User: What is the target, and where does the 68-residue minibinder sit on it?

Target sequence: MRDNSPDEYLTIKDFARSKLKVKGSIFIATARSVSSEEEAKEWIKKISKEFFDAAHQCFAYKIKIDQSEIVKYGDAGEPRGTAGSPILSAIESEELSNVLVGVTRYFGGTKLGTGGLSRAYRQSAKAVLRDCEKVRKFVTAKVHFQFHISHTGRVNQVLKQFDCRILEKSYEENVTMRVEVRKNEFEKLKKELLELTNGQIKFIR

Starting binder: MSDENEFGRVELDGDRARFYISDEASGELDRIFRRYQAAMAGAEDWEERRAVAEKYAEEFLEEVEAEE

Predicted complex (target, then binder):
Amino acid sequence: MRDNSPDEYLTIKDFARSKLKVKGSIFIATARSVSSEEEAKEWIKKISKEFFDAAHQCFAYKIKIDQSEIVKYGDAGEPRGTAGSPILSAIESEELSNVLVGVTRYFGGTKLGTGGLSRAYRQSAKAVLRDCEKVRKFVTAKVHFQFHISHTGRVNQVLKQFDCRILEKSYEENVTMRVEVRKNEFEKLKKELLELTNGQIKFIR
Amino acid sequence: MSDENEFGRVELDGDRARFYISDEASGELDRIFRRYQAAMAGAEDWEERRAVAEKYAEEFLEEVEAEE
């Protein structure tokens, strides 16, 4: 059965690194789960610093952002289309989102040609992704709200029912919370919180 | 091979679009994607989302061609 939920995606659980040698050249692939472009760019920078002496720092990433999806890729001085696109192809063949694959190349003295490079980059990316445990996740929405402390027990129960993650919580005259909930459950959660508090909940922007 | 060496491409998928942007592309492709995101947030049904996707896919392709 095909899963077409707009807020659901397959990604990797953690990270992996693998090494492939082709005609003396070394390809070091690093795969990371990422939840934003900012995070992906930070990992690209970190990988580039780790392998500062490498000839090429190629990458591709695919990120699900709300109802949208963006894909970025870079050849980093390799002939256009020989690195970024092959890496992306590996990500897509695994049907993954929210993943970055960087492939660092050390030149080994023997030229590979554009076809050879393309195959090597794709093969390197496929190898590292094969080593990754796959996990299904959901796109989330954030809800920021305030309620009288007398509702705390019932609010907490509803938050557990919806598998919410509490991001922030403060206690003053009222309880203020910022929580994360699966996007498809966002409207249901808001409705339940309103009903539970007899309308005495305030949603904050 | 299916992929050409381009600054970007876009695929329509039902009522959504998927945007592919090369590291070599100008920031204009990113700006088009951001406007698409904003418009999609305001779309209420399948037909509105499809219209948004088609509009921004066309705009994106025009920019890709202009950058070549």

Model: The target is an Impact N-terminal domain-containing protein from candidate division Zixibacteria bacterium SM1_73, possibly just one domain of it. The site centers on its strand from Ser68 to Gly74, which pairs with the binder's second strand through backbone hydrogen bonds. The binder's first helix lies alongside. All structures here are computed models, and the binding outcomes are predictions drawn from them, not measurements.

User: Each design mutates the best binder so far, the parent. What happens with Tyr20Gln and Glu24Leu?

Model: Tyr20, on the pairing strand, rests against target Val71 and Leu88 and hydrogen-bonds to Glu92. Glu24, in the following loop, forms a salt bridge with target Arg80. Computed binding drops sharply, and no reliable pose emerges. Losing the ring, the charge or both may be responsible.

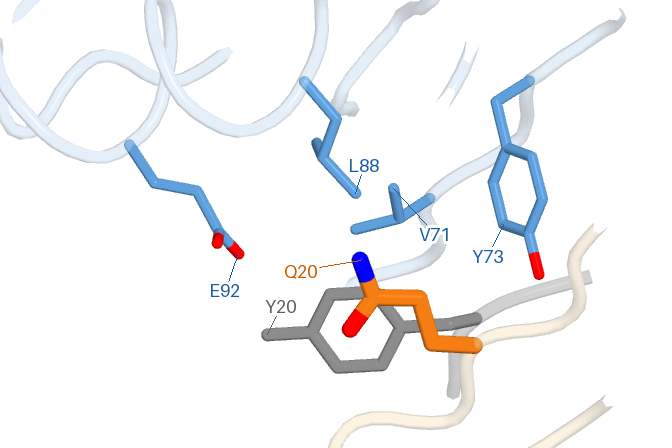
Tyr20Gln overlaid on the parent's pose near target Val71, Leu88 and Glu92, with the old side chain gray, the new one orange and target residues blue. Only one of the repeated predictions is pictured each time, with dashes for its possible hydrogen bonds; the description keeps to bonds found in a majority of the models.

User: What about Leu12Ala, Arg18Lys and Asp30Glu?

Model: Leu12 has no lasting target contact. Arg18 lies against target Val71 and pairs with Glu69, while the helix's Asp30 pairs with target Lys72. Predicted affinity decreases, and the placement is uncertain. The charges are preserved, so side-chain shape or reach may matter.

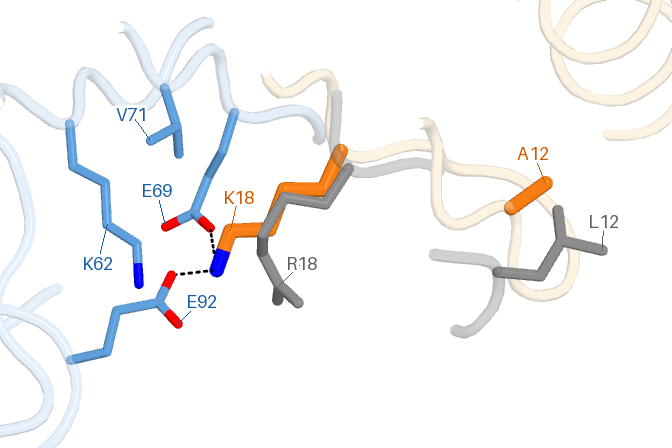
Arg18Lys and Leu12Ala, with target Lys62, Glu69 and Val71.

User: And Gly8Ile, Ala17Lys and Arg34Tyr?

Model: Gly8 and Ala17 only graze target Tyr73 and Glu69, respectively, and Arg34 forms a salt bridge with target Glu37. Predicted binding is greatly reduced, with no dependable pose. Crowding at the small strand positions or the missing charge could explain it.

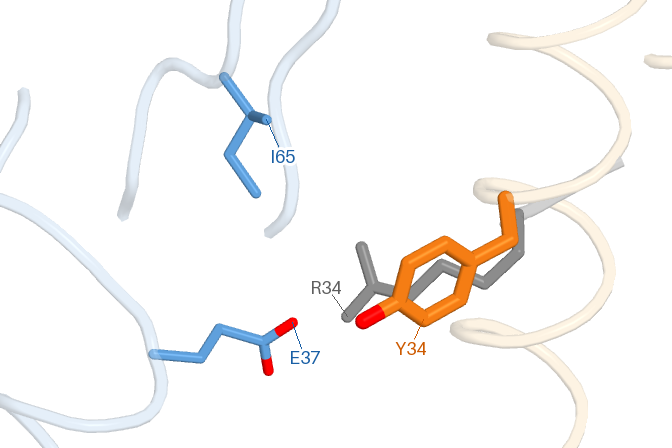
Arg34Tyr overlaid on the parent's pose, near target Glu37 and Ile65.

User: How do Tyr20Gln, Ile21Glu and Phe33Lys fare?

Model: Besides Tyr20, this replaces Ile21, which contacts target Ile70 and Lys72, and Phe33, which covers target Ser68, Glu69 and Ile70. The combination is predicted to impair binding severely. No clear pose remains, plausibly because polar groups replace so much hydrophobic surface.

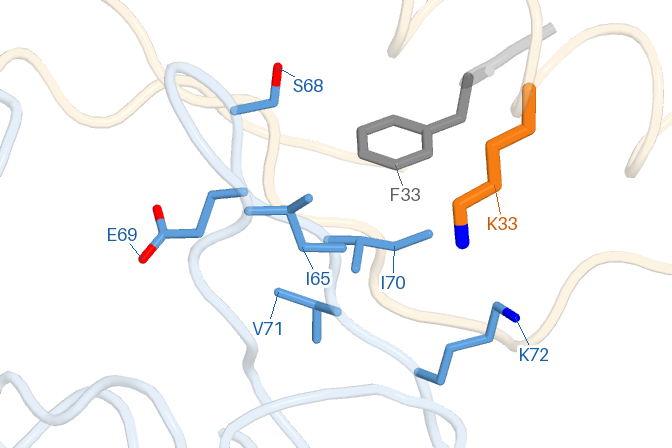
Phe33Lys overlaid on the parent's pose, near target Ser68, Glu69 and Ile70.

User: What does Asp30Trp do alone?

Model: Asp30 bridges to target Lys72 but also sits near the like-charged target Glu37. Computed binding goes down steeply, leaving the pose unresolved. Tryptophan cannot form the salt bridge and is probably too bulky here.

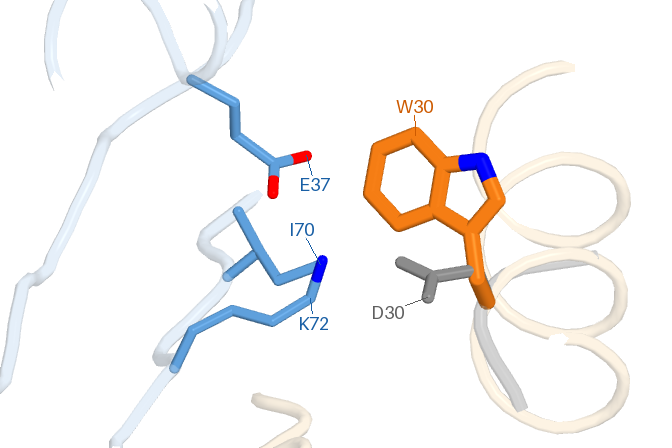
Asp30Trp overlaid on the parent's pose, near target Glu37, Ile70 and Lys72.

User: What about Arg9Tyr with Gln37Ser?

Model: Arg9, on the first strand, brushes target Glu92, and the helix's Gln37 brushes target Ile65 and Ser68. Predicted affinity decreases, and the binder has no settled position. Such faint contacts do not explain the loss.

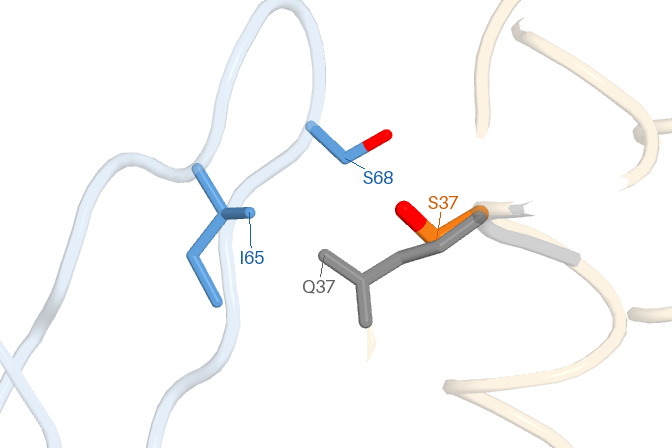
Gln37Ser, with target Ile65 and Ser68.

User: And Gln37Met?

Model: It replaces the same glutamine at the fringe of target Ile65 and Ser68. Predicted binding is greatly improved, and this becomes the parent. Met37 nestles against both residues, and binder Tyr36 gains a hydrogen bond to Ser68, although the binder's Arg34 loses its salt bridge. A nonpolar side chain probably suits Ile65 better than an amide does.

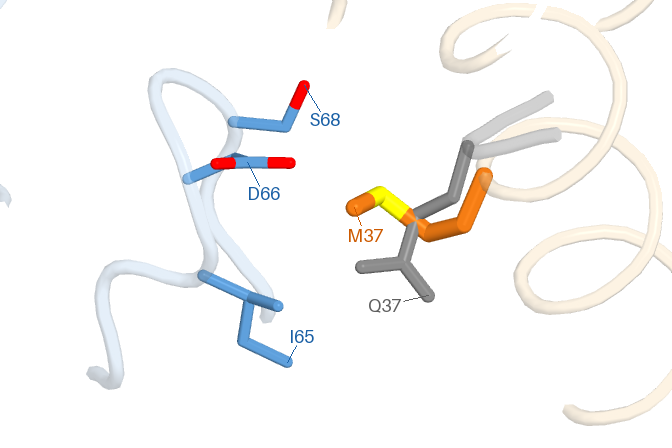
Gln37Met, with target Ile65, Asp66 and Ser68.

User: What happens with Arg18Lys and Ser22Ala?

Model: Arg18 contacts target Glu69 and Val71, close to the positive Lys62, and Ser22 touches target Tyr73. Computed binding falls a long way. Lys18 keeps the Glu69 salt bridge but leaves Val71, while Ala22 still meets Tyr73. Binder Glu24 also trades its Arg80 bridge for a hydrogen bond to the target backbone. Arginine's longer reach may matter, though neither mutation is isolated.

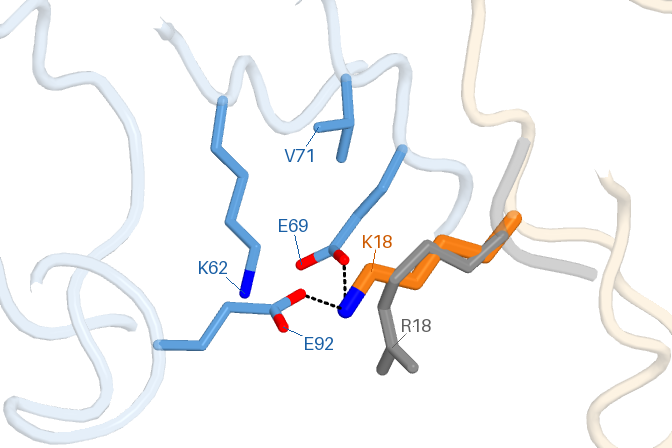
Arg18Lys, with target Lys62, Glu69 and Val71.

User: How about Glu6Pro and Phe33Lys?

Model: Glu6, in a loop, skims target Tyr73, and Phe33 now rests on target Ile65 and Ile70. Predicted affinity decreases markedly. Pro6 meets target Arg80 and Lys33 pairs with target Glu37, but the binder shifts, losing some strand pairing and the contact between its Ile21 and target Ile70. The new salt bridge seems a poor exchange for hydrophobic packing.

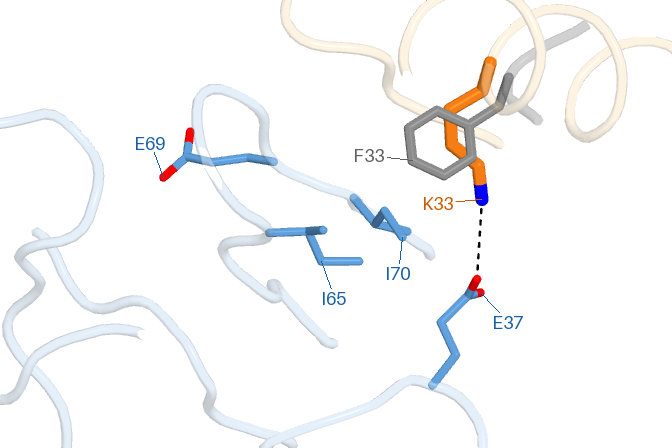
Phe33Lys, with target Glu37, Ile65 and Ile70.

User: And Arg9Phe with Ile21Asp?

Model: Arg9 hardly reaches target Glu92, whereas Ile21 sits against target Ile70 and Lys72 and shares backbone hydrogen bonds with Val71 and Tyr73. The pair is predicted to impair binding heavily, with no trustworthy pose. Aspartate is the likelier cause, since it favors strands poorly and puts charge beside a hydrophobic residue.

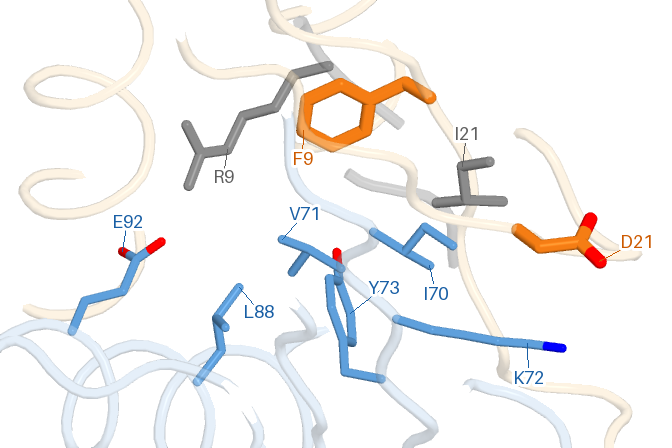
Ile21Asp and Arg9Phe, with target Ile70, Lys72 and Glu92.

User: What do Arg16Phe and Ala17Val do?

Model: Both lie at the start of the pairing strand. Arg16 touches and hydrogen-bonds to target Gln67, while Ala17 grazes target Ser68 and Glu69. Computed binding goes up, and both mutations join Met37 in the parent. Phe16 spreads over Gln67, Ser68 and Glu69, and Val17 makes backbone hydrogen bonds with Gln67 and Glu69. Valine's preference for strands may help extend the pairing.

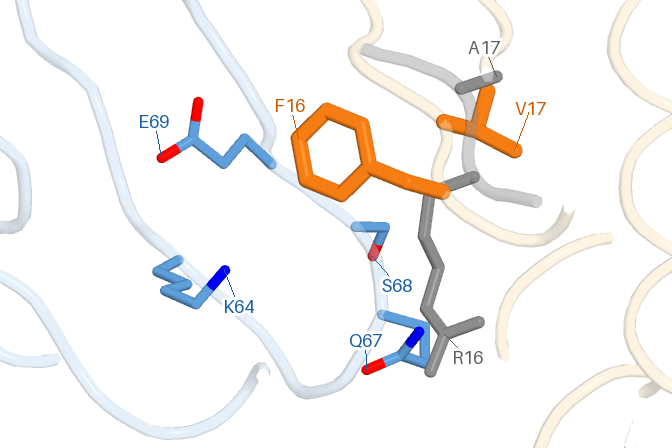
Arg16Phe and Ala17Val, with target Gln67, Ser68 and Glu69.

User: What about Phe16Ile and Phe33Glu?

Model: Phe16 covers target Gln67 through Glu69, and Phe33 leans on target Ile70. Predicted binding is much reduced. Ile16 keeps only Gln67. Glu33 still touches Ile70 but brings its charge near target Glu37, and binder Ile21 loses Ile70. Repulsion and poorer packing probably contribute.

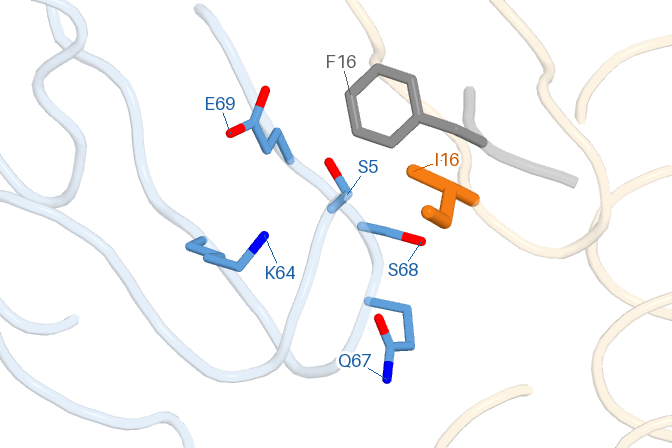
Phe16Ile, with target Gln67, Ser68 and Glu69.

User: And Phe16Arg with Ser22Ala?

Model: The ring again comes off target Gln67 through Glu69, along with the serine beside target Tyr73. Predicted binding is essentially unchanged, and the parent stays. Arg16 touches only Gln67, Ala22 retains Tyr73, and binder Glu24 again swaps Arg80 for target backbone contacts. Unless the effects cancel, both positions are tolerant. That points toward Val17 for the earlier gain, and toward Lys18 and Glu33 for the losses in their designs.

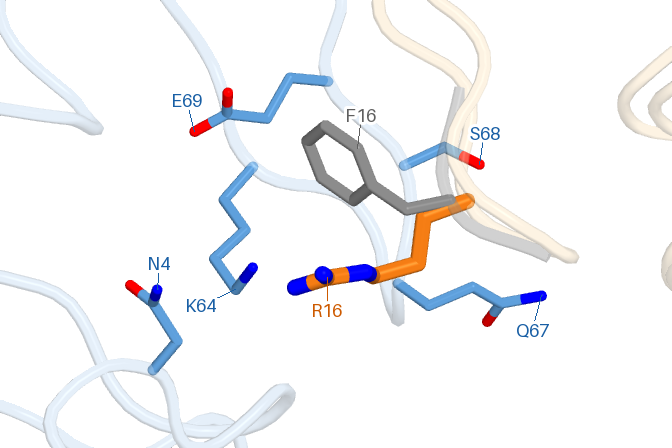
Phe16Arg, with target Gln67, Ser68 and Glu69.

User: How do Glu4Asn, Glu24Asp and Met37Leu fare?

Model: Glu4 makes no persistent target contact, Glu24 pairs with target Arg80 near Asp75, and Met37 rests on target Ile65. Predicted affinity increases, so all three enter the parent. Asn4 stays clear of the target, Asp24 keeps the salt bridge, and Leu37 only brushes Ile65 and Ser68. The contacts do not account for the gain.

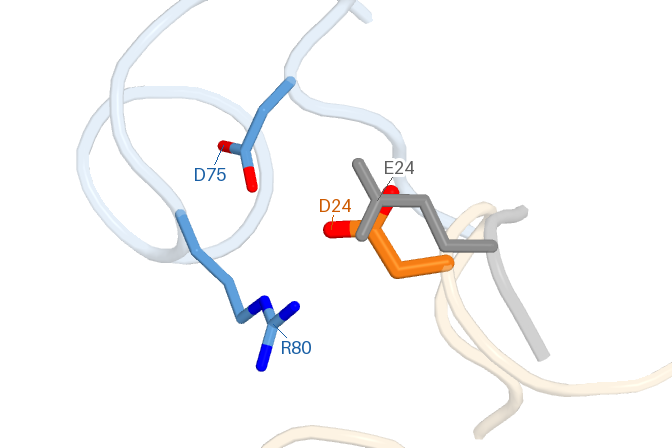
Glu24Asp, with target Asp75 and Arg80.

User: What about Glu11Tyr and Tyr20Asn?

Model: Glu11 has no regular partner on the target, while Tyr20 spans target Val71, Leu88 and Glu92. Computed binding goes down sharply. Tyr11 finds no partner either, Asn20 retains only Val71, and binder Asp15 loses a hydrogen bond to target Gln67. Asparagine is probably too short to replace the ring and its hydroxyl.

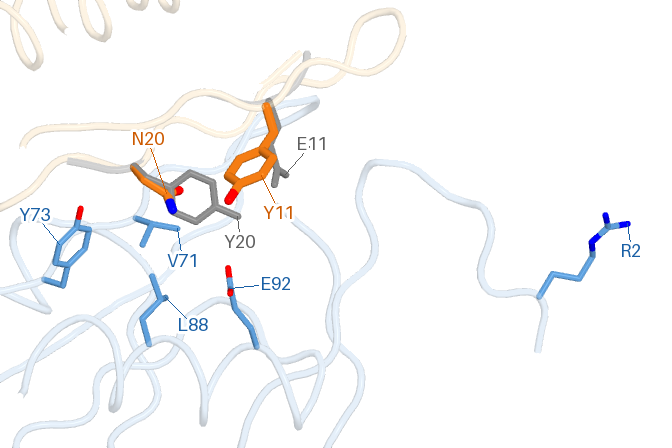
Tyr20Asn and Glu11Tyr, with target Val71, Leu88 and Glu92.

User: Which design is best overall?

Model: It is the one carrying Glu4Asn, Arg16Phe, Ala17Val, Glu24Asp and Gln37Leu. Its predicted binding is far better than the start's, and its interface is modeled with confidence.

Final binder: MSDNNEFGRVELDGDFVRFYISDDASGELDRIFRRYLAAMAGAEDWEERRAVAEKYAEEFLEEVEAEE

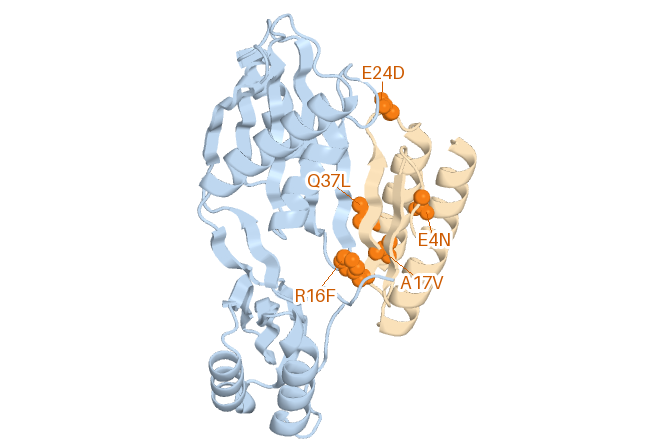
The final complex, with the target pale blue, the binder pale orange and side chains that differ from the start as orange spheres.

User: What does this target want from a binder?

Model: The predictions favor a strand paired with the target backbone from Gln67 to Tyr73, through binder positions 17, 19, 21 and 23. Along it they favor valine at 17, arginine at 18 for target Glu69 and Val71, tyrosine at 20 for Val71, Leu88 and Glu92, and isoleucine at 21 for Ile70. On the helix they favor aspartate at 30 for target Lys72, phenylalanine at 33 for Ile70, and methionine or leucine at 37 near Ile65. An acid at 24 can pair with target Arg80, while 16 and 22 appear more forgiving.

They argue against bulk at 30, lysine at 18, smaller polar residues at 20 and charge at 21 or 33, though most of that evidence comes from combined mutations.